How does a small protein grip a helical surface where greasy and charged side chains lie side by side? That is the problem posed by this site on RspR, an HTH-type transcriptional repressor from Pseudomonadota. Covering its alanines, leucines and tyrosine can pay, but burying the neighbouring charges without partners costs energy.

The target: MDSTNSGTTNGTMASAGPINRPSLHEEIVERLRNMIFDGELIAGDRVPERELCHRFDISRTPLREALKVIASEGLITLLPNRGARVSQLTIQDIDEVFPVMGALDALSGELACARITDVQIAEIKALHYQMALHHTRGERSEYFRLNQEIHERILKAAGNRTLATVFRGLSGRIRRARYMANISQARWNQAMGEHEQILDSLIARDGPRLGMLLKDHLTNKRAAVKDAICSTSQSAFEHVV

The starting 70-residue minibinder: MDDLIKHFRYIFKRLTGVSADGIELDNIKDALDFAKRYFRDNGGNPLDVLILIRVFKKFKKEDDLDDKLR

The predicted pose of the binder on its target:
């Protein structure tokens, strides 16, 4: 049986054991991340801690521990009076972070093409085609999760722990921006087409081309995010009458 | 349902370079069976069959539900 057989770790363990109590923290963190990414927790607003405790059926202590993790990722800001506020992206944030991320993506793609195995490429192809189906169905949350997994697998295939550390340190600051960059249908369609070219370059192991495509992808994402921030600011001014 | 078969035809063409548009496919099980036969008979990268199985494994259940709702 080849390494393509994943059946030895499949499925049967998930139904057999008791609920793992340490995973409550991880589940709360993941739900909070998704609520921020989906816009249910609105940038600039206070985190509604009482409502979240009620919704999740938890006390404040586990929620506050999860909020500390979310804050360390740059997705919220803890306030002096024991509150938290969803972080808001600024033009300065976008202009500082995206060029660095573009350079890191380019390097990641170049290194990955030299090292990636046929099995690893096949795994990315499966994720890509699942992502493409969710795009066709209009399922933004599932699309975003798969898109993140694809980029993470390229980063891992690059085989450079220093690169991974720097990338992950910046990742939380721009994670919401990746969701915002797909806010229009036209941009989302464009982004999906960019991912098809990215996949083709990875399959071809064309490191220089993959690096350029990853950098250009982030440049397009940066432009879309800046447009979204400017439109929100103009709408806020229009309400001062 | 129709979006699943359309998506299979898209992936199959991407993997093989050959269109499946002329093949009658009623459900995802038929599509995967066709793909397995195609790769058995024509060769190619064995990982490509696995890709198709992985993409559509979740959606076999949706396919069964649609049949029950008819």
């Amino acid at each position: 049986m080849d390494s393509t057989n994943s059946g030895t770790t499949n499925g049967t363990m998930a139904s057999a054991g008791p609920i793992n109590r340490p995973s409550l923290h991880e589940e709360i963190v993941e739900r909070l991340r998704n609520m921020i990414f989906d816009g249910e927790l609105i940038a600039g607003d206070r985190v509604p801690e009482r409502e979240l405790c009620h919704r999740f059926d938890i006390s404040r202590t586990p929620l506050r521990e999860a909020l500390k993790v979310i804050a360390s990722e740059g997705l919220i800001t803890l306030l002096p009076n024991r509150g938290a506020r969803v972080s808001q992206l600024t033009i300065q944030d976008i202009d500082e972070v995206f060029p660095v991320m573009g350079a890191l993506d380019a390097l990641s793609g170049e290194l990955a093409c030299a090292r990636i195995t046929d099995v690893q490429i096949a795994e990315i192809k499966a994720l890509h085609y699942q992502m493409a189906l969710h795009h066709t169905r209009g399922e933004r949350s599932e699309y975003f999760r798969l898109n993140q997994e694809i980029h993470e697998r390229i980063l891992k295939a690059a085989g450079n722990r220093t690169l991974a550390t720097v990338f992950r340190g910046l990742s939380g600051r721009i994670r919401r921006a990746r969701y915002m960059a797909n806010i229009s249908q036209a941009r989302w369609n464009q982004a999906m087409g960019e991912h098809e070219q990215i996949l083709d370059s990875l399959i071809a192991r064309d490191g220089p081309r993959l690096g350029m495509l990853l950098k250009d992808h982030l440049t397009n994402k940066r432009a879309a995010v800046k447009d979204a921030i400017c439109s929100t600011s103009q709408s806020a001014f229009e309400h001062v009458v | 349902m129709d979006d699943l078969i359309k998506h299979f035809r898209y992936i199959f063409k991407r993997l093989t370079g050959v269109s499946a548009d002329g093949i009658e496919l009623d459900n995802i099980k038929d599509a995967l069976d066709f793909a397995k036969r195609y790769f058995r008979d024509n060769g190619g990268n064995p990982l490509d069959v696995l890709i198709l199985i992985r993409v559509f494994k979740k959606f076999k259940k949706e396919d069964d539900l649609d049949d029950k709702l008819r």

The binder's helix 1 lies against the target's Tyr129, Ala132 and Leu133, while helix 3 runs from Asp118 to Leu133. Throughout, residues numbered above 100 belong to the target and the rest to the binder. All structures and binding outcomes here are computed estimates, and none has been measured. Each variant is compared with the parent sequence, meaning the best design up to that point.

## Variant 1

How does H7V/L50R fare against the target, compared with the parent sequence?

Result: It is predicted to fare far worse. The binder's His7 hydrogen-bonds to the backbone of the target's Tyr129 and rests against Ala132 and Leu133. Valine touches Leu133 and Thr136, but its side chain cannot hydrogen-bond. The binder moves, and Asp3 loses its salt bridge to Arg137. Position 50 has no lasting contact either way, so His7 is the likelier loss, though the mutations are not separated.

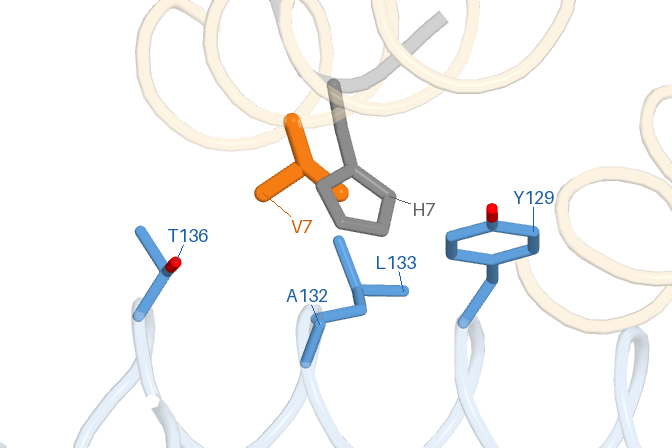
H7V, with the old side chain in gray, the new one in orange, and the target's Tyr129, Ala132, Leu133 and Thr136 in blue. Dashes in these pictures mark polar contacts in a single prediction; only those that persist from model to model count as bonds in the text.

## Variant 2

Briefly, what does L47N/I51E do to binding?

Result: It severely impairs predicted binding. On helix 3, Leu47 covers the target's Asp118, Val119 and Ala122, and Ile51 covers Ala122, Lys125, Ala126 and Tyr129. With an amide and an acid in their places, the binder cannot be placed reliably. Presumably this largely nonpolar patch cannot repay polar groups for the water they must shed.

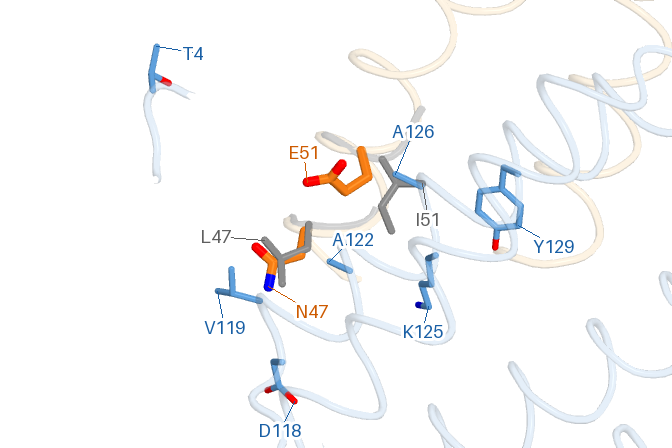
L47N/I51E near the target's Asp118, Val119, Ala122, Lys125, Ala126 and Tyr129.

## Variant 3

How does D3Q/L50K affect the thermodynamic favourability of binding?

Result: The computed favourability goes down. Asp3, early in helix 1, forms a salt bridge with the target's Arg137, whereas neutral glutamine only brushes Thr136 and Arg137. Position 50 again stays clear of the target. The missing charge pair is a plausible cause, although Lys50 may contribute.

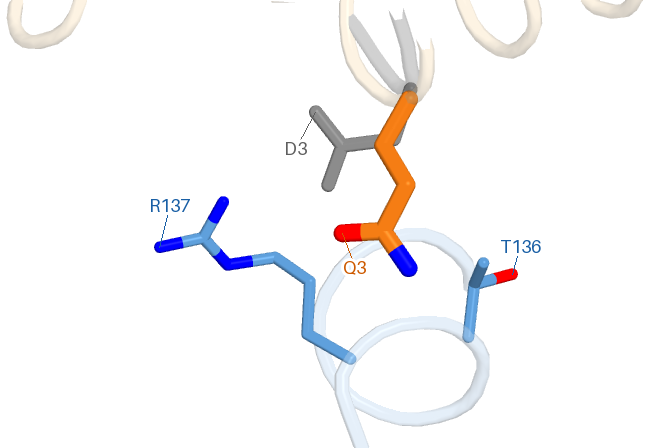
D3Q beside the target's Thr136 and Arg137.

## Variant 4

Does R14K outperform the parent sequence?

Result: Yes, in the prediction it does. Arg14 on helix 1 leans on the target's Tyr129 and pairs with Asp200; lysine keeps the charge but only grazes Tyr129 and Glu196. Elsewhere, Val55 gains a backbone hydrogen bond to Gln130, and Lys58 comes near the like-charged Arg145. These contacts do not readily explain the gain. R14K is carried forward.

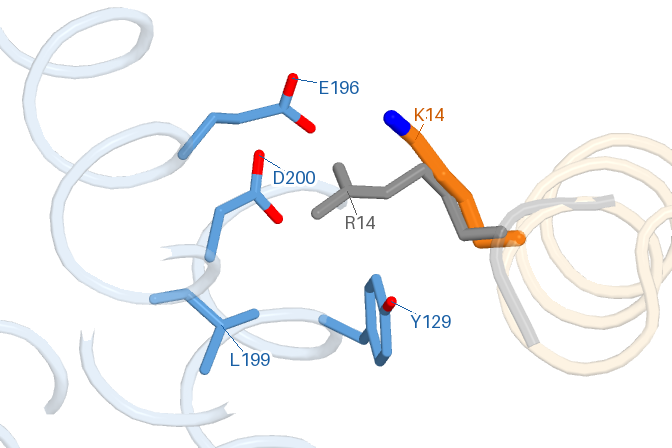
R14K among the target's Tyr129, Glu196, Leu199 and Asp200.

## Variant 5

Tighter or looser binding after M1R/D2N?

Result: Tighter, as modelled. Neither position, at the binder's amino terminus, holds a contact with the target before or after. The pair adds positive charge and may alter how helix 1 begins, but the contacts supply no explanation. Both mutations join the parent sequence.

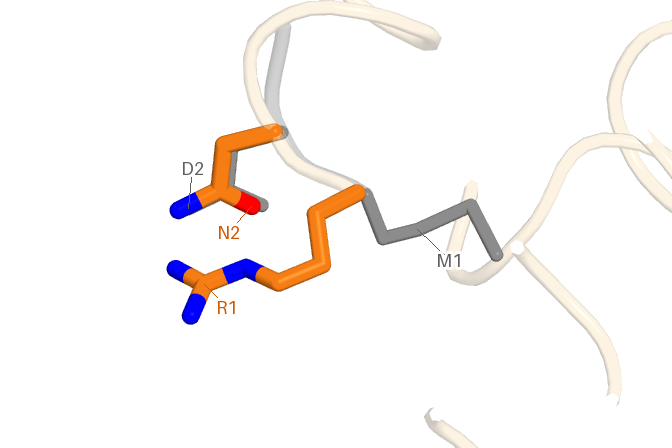
M1R/D2N, with no target residue close enough to be drawn.

## Variant 6

Does D3S/L4I bind more tightly or more loosely than the parent sequence?

Result: It is expected to bind much more loosely. Ser3 gives up the salt bridge to the target's Arg137. Leu4 lightly touches Leu133 and Arg137, and isoleucine only the latter. The binder settles differently, and although Tyr10 gains a hydrogen bond to Glu196 and Asp48 a salt bridge to Lys125, Lys58 on helix 3 loses its hydrogen bond to His134 and its salt bridge to Glu142. Either mutation could be responsible.

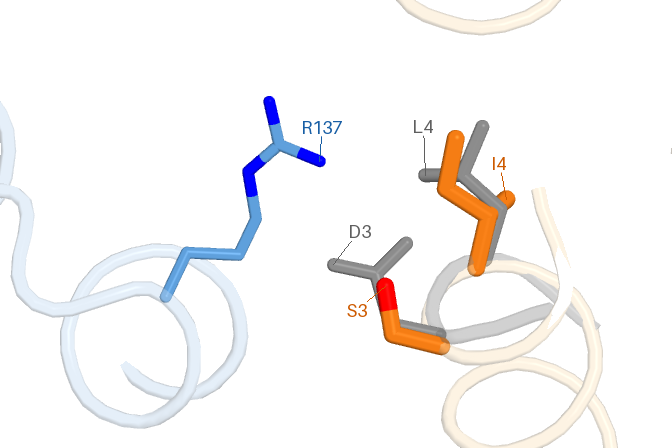
D3S/L4I near the target's Arg137, with the old binder laid onto the new pose.

## Variant 7

How does L4V fare on its own?

Result: Far worse, the calculation says. Valine keeps a faint touch on the target's Arg137 but no longer reaches Leu133, and Lys58 again parts from His134 and Glu142. So small a local change hardly explains so large a drop; in this parent sequence, position 4 may influence how the other helix sits.

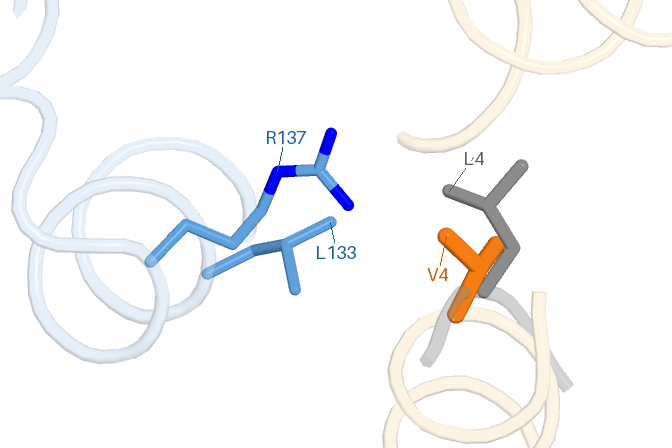
L4V beside the target's Leu133 and Arg137.

## Variant 8

And H7L/L47F: what effect on binding?

Result: Predicted binding is greatly impaired. Leu7 retains the target's Leu133 but loses Ala132 and the hydrogen bond to Tyr129. Phe47 meets the same residues as leucine, yet Ile51 comes off Ala126 and Val55 stops resting against Gln130. The missing bond may be to blame, or the bulkier ring may prop helix 3 away.

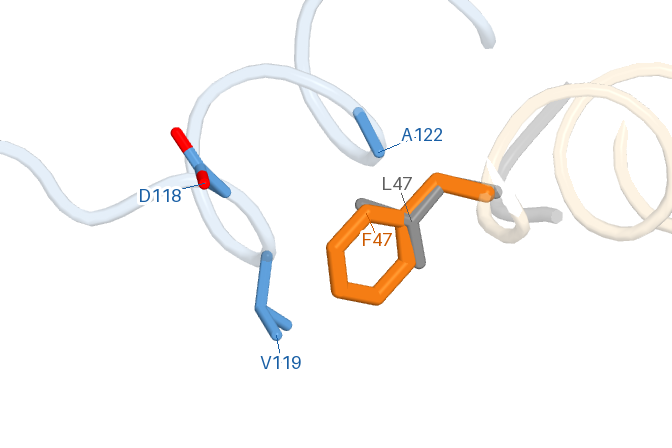
L47F against the target's Asp118, Val119 and Ala122.

## Variant 9

Does binding become more or less favourable with Y10H/E62D?

Result: Much less favourable, by computation. Tyr10 on helix 1 lies against the target's Tyr129, and Glu62 on helix 3 pairs with Arg137. Both replacements are shorter, and neither keeps hold of the target. The binder repositions, and Lys58 loses His134 and Glu142. Reach seems to matter, though we cannot apportion the loss.

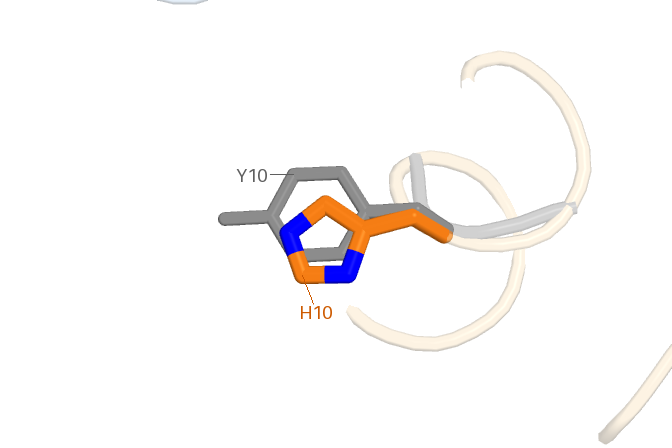
Y10H/E62D, shown at position 10 with the old binder laid onto the new pose and no target residue near enough to draw.

## Variant 10

Is it fair to say that Y10R outperforms the parent sequence?

Result: No, it is predicted to underperform by a wide margin. Arginine leaves the target's Tyr129 and merely skims Ala132 and Glu196. A new salt bridge from Lys14 to Glu196 does not compensate. This lone mutation suggests that length is insufficient here, and that tyrosine's broad ring suits Tyr129 better than a flexible, charged chain.

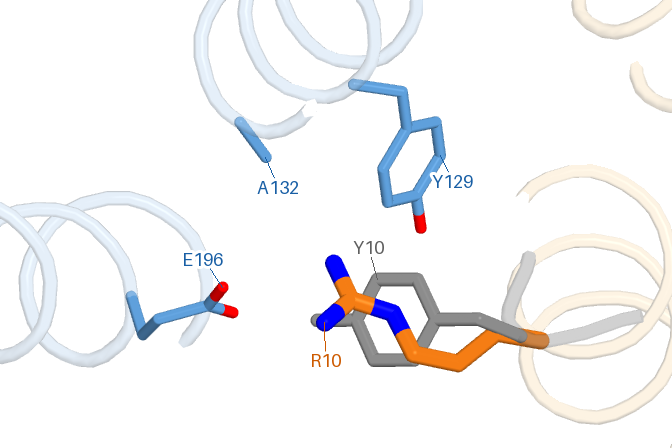
Y10R with the target's Tyr129, Ala132 and Glu196.

## Variant 11

Does L47K/D48W tighten binding or loosen it?

Result: It loosens modelled binding greatly, and no dependable complex emerges. Lysine puts a charge where Leu47 covers the target's Val119 and Ala122, while tryptophan replaces a small acid lying at the edge of Lys125. Either could disrupt this end of helix 3, and Asp118 nearby is apparently not enough to rescue the lysine.

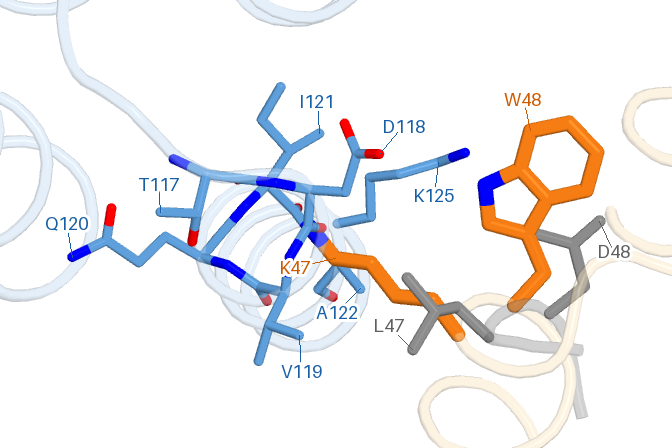
L47K/D48W, laid onto the earlier design's pose, near the target's Asp118, Val119, Ala122 and Lys125.

## Variant 12

Would you expect I11V/I51V to bind more tightly or more loosely?

Result: More tightly, according to the model. Each side chain loses one carbon and stays hydrophobic. Val11 still meets the target's Tyr129; Val51 releases it but keeps Ala122, Lys125 and Ala126. Meanwhile Tyr10 hydrogen-bonds to Glu196, Lys14 settles against Tyr129, and Asp48 pairs with Lys125. Perhaps less bulk lets the helices seat better. Both mutations are kept, and they share the credit.

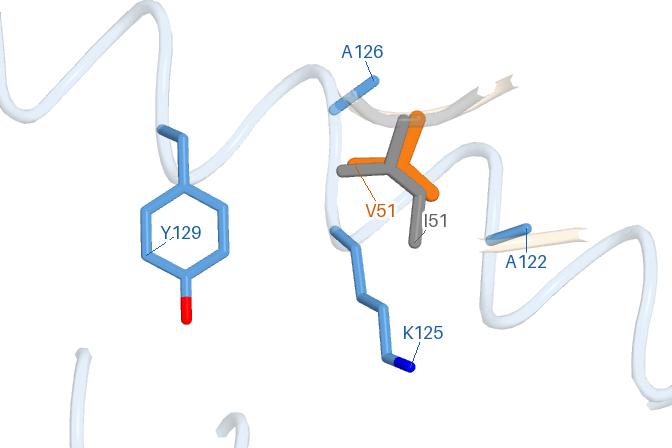
I51V against the target's Ala122, Lys125, Ala126 and Tyr129.

## Variant 13

How does L4V/V55T compare with the parent sequence?

Result: It is predicted to fare about equally. Val4, like leucine, just touches the target's Leu133 and Arg137. Val55 lies against Ala126, Tyr129 and Gln130; the similarly shaped threonine keeps Tyr129 and makes a backbone hydrogen bond to Gln130. Val51 and Arg54 leave Ala126, while Val51 gains Tyr129 and Phe59 gains Arg137. The earlier cost of L4V therefore seems to depend on context, whether Thr55 or the newer valines. Neither mutation is retained.

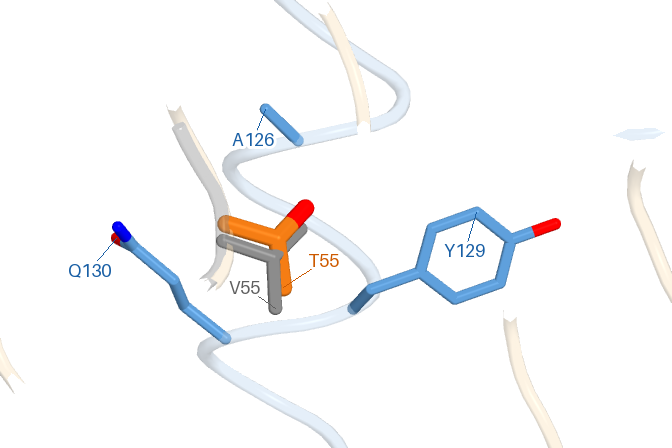
V55T beside the target's Ala126, Tyr129 and Gln130.

## Variant 14

In a word or two, H7F/V51I and binding?

Result: Sharply impaired, in the prediction. Phe7 touches the target's Tyr129, Ala132 and Leu133 but cannot make histidine's hydrogen bond. Ile51 meets the same residues as valine, while the Tyr10 bond to Glu196 and the Asp48 bridge to Lys125 disappear. Isoleucine served in earlier parent sequences, so suspicion falls more on Phe7, without proof.

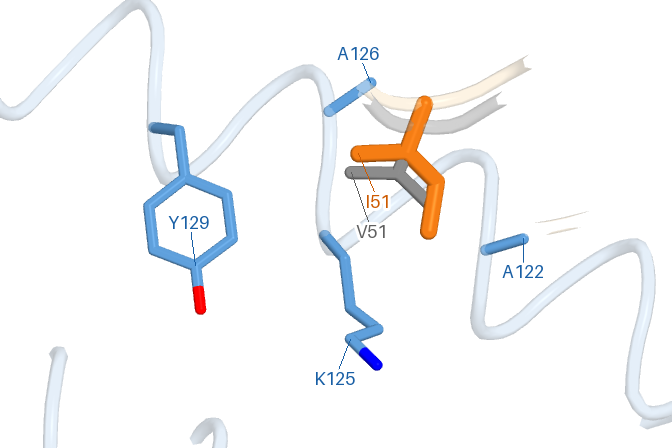
V51I with the target's Ala122, Lys125, Ala126 and Tyr129.

## Variant 15

What happens to the favourability of binding with K14R/E62P?

Result: The computed favourability is essentially unchanged. Arg14 stays against the target's Tyr129 and regains Asp200, while Pro62 gives up the salt bridge to Arg137. The effects may cancel, or both may be small. The parent sequence stands.

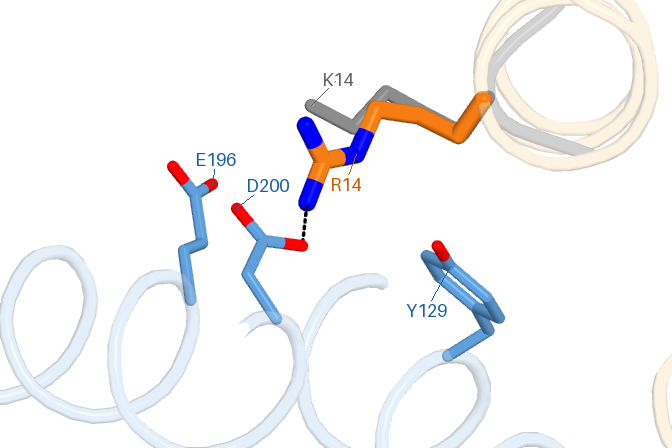
K14R near the target's Tyr129, Glu196 and Asp200.

## What the target wants

The best design overall is variant 12, which carries M1R/D2N/I11V/R14K/I51V. It is predicted to bind far better than the starting design, with a confidently modelled interface.

Its sequence: RNDLIKHFRYVFKKLTGVSADGIELDNIKDALDFAKRYFRDNGGNPLDVLVLIRVFKKFKKEDDLDDKLR

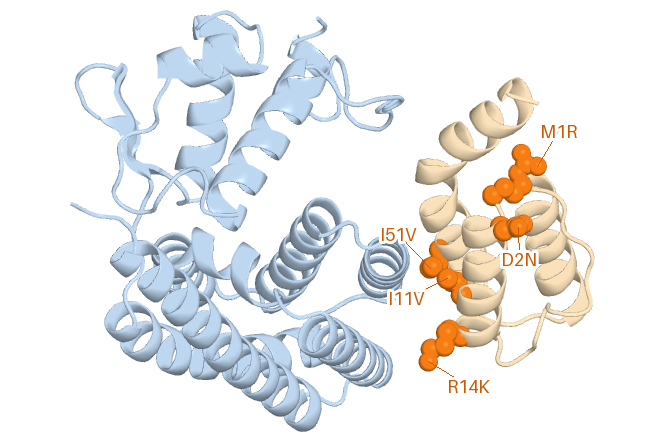
The final complex, with the target in pale blue, the binder in pale orange, and side chains that differ from the start as orange spheres.

The predictions favor a binder that surrounds the target's Tyr129 with Tyr10, Val11, Lys14 and Val55, and hydrogen-bonds to its backbone through His7. Position 10 does best with tyrosine. Every variant with a nonpolar residue at position 7 does far worse, though each carries a second mutation.

Along the target's Val119, Ala122 and Ala126, they favor modest aliphatic side chains: leucine at 47 and valine at 51, the latter tested alongside valine at 11. Polar or charged residues here, and added bulk, are best avoided.

Around this core, the favored design pairs Asp3 and Glu62 with the target's Arg137, Asp48 with Lys125, and Lys58 with Glu142 and His134. Keep the acid at 3, preserve the Lys58 contacts, and leave Leu4 unless its surroundings change too; Glu62 appears more negotiable. Arg1 and Asn2 are favored together without any lasting contact. An extra salt bridge is no guarantee of better predicted binding, and seems to count for less than a close fit of both helices.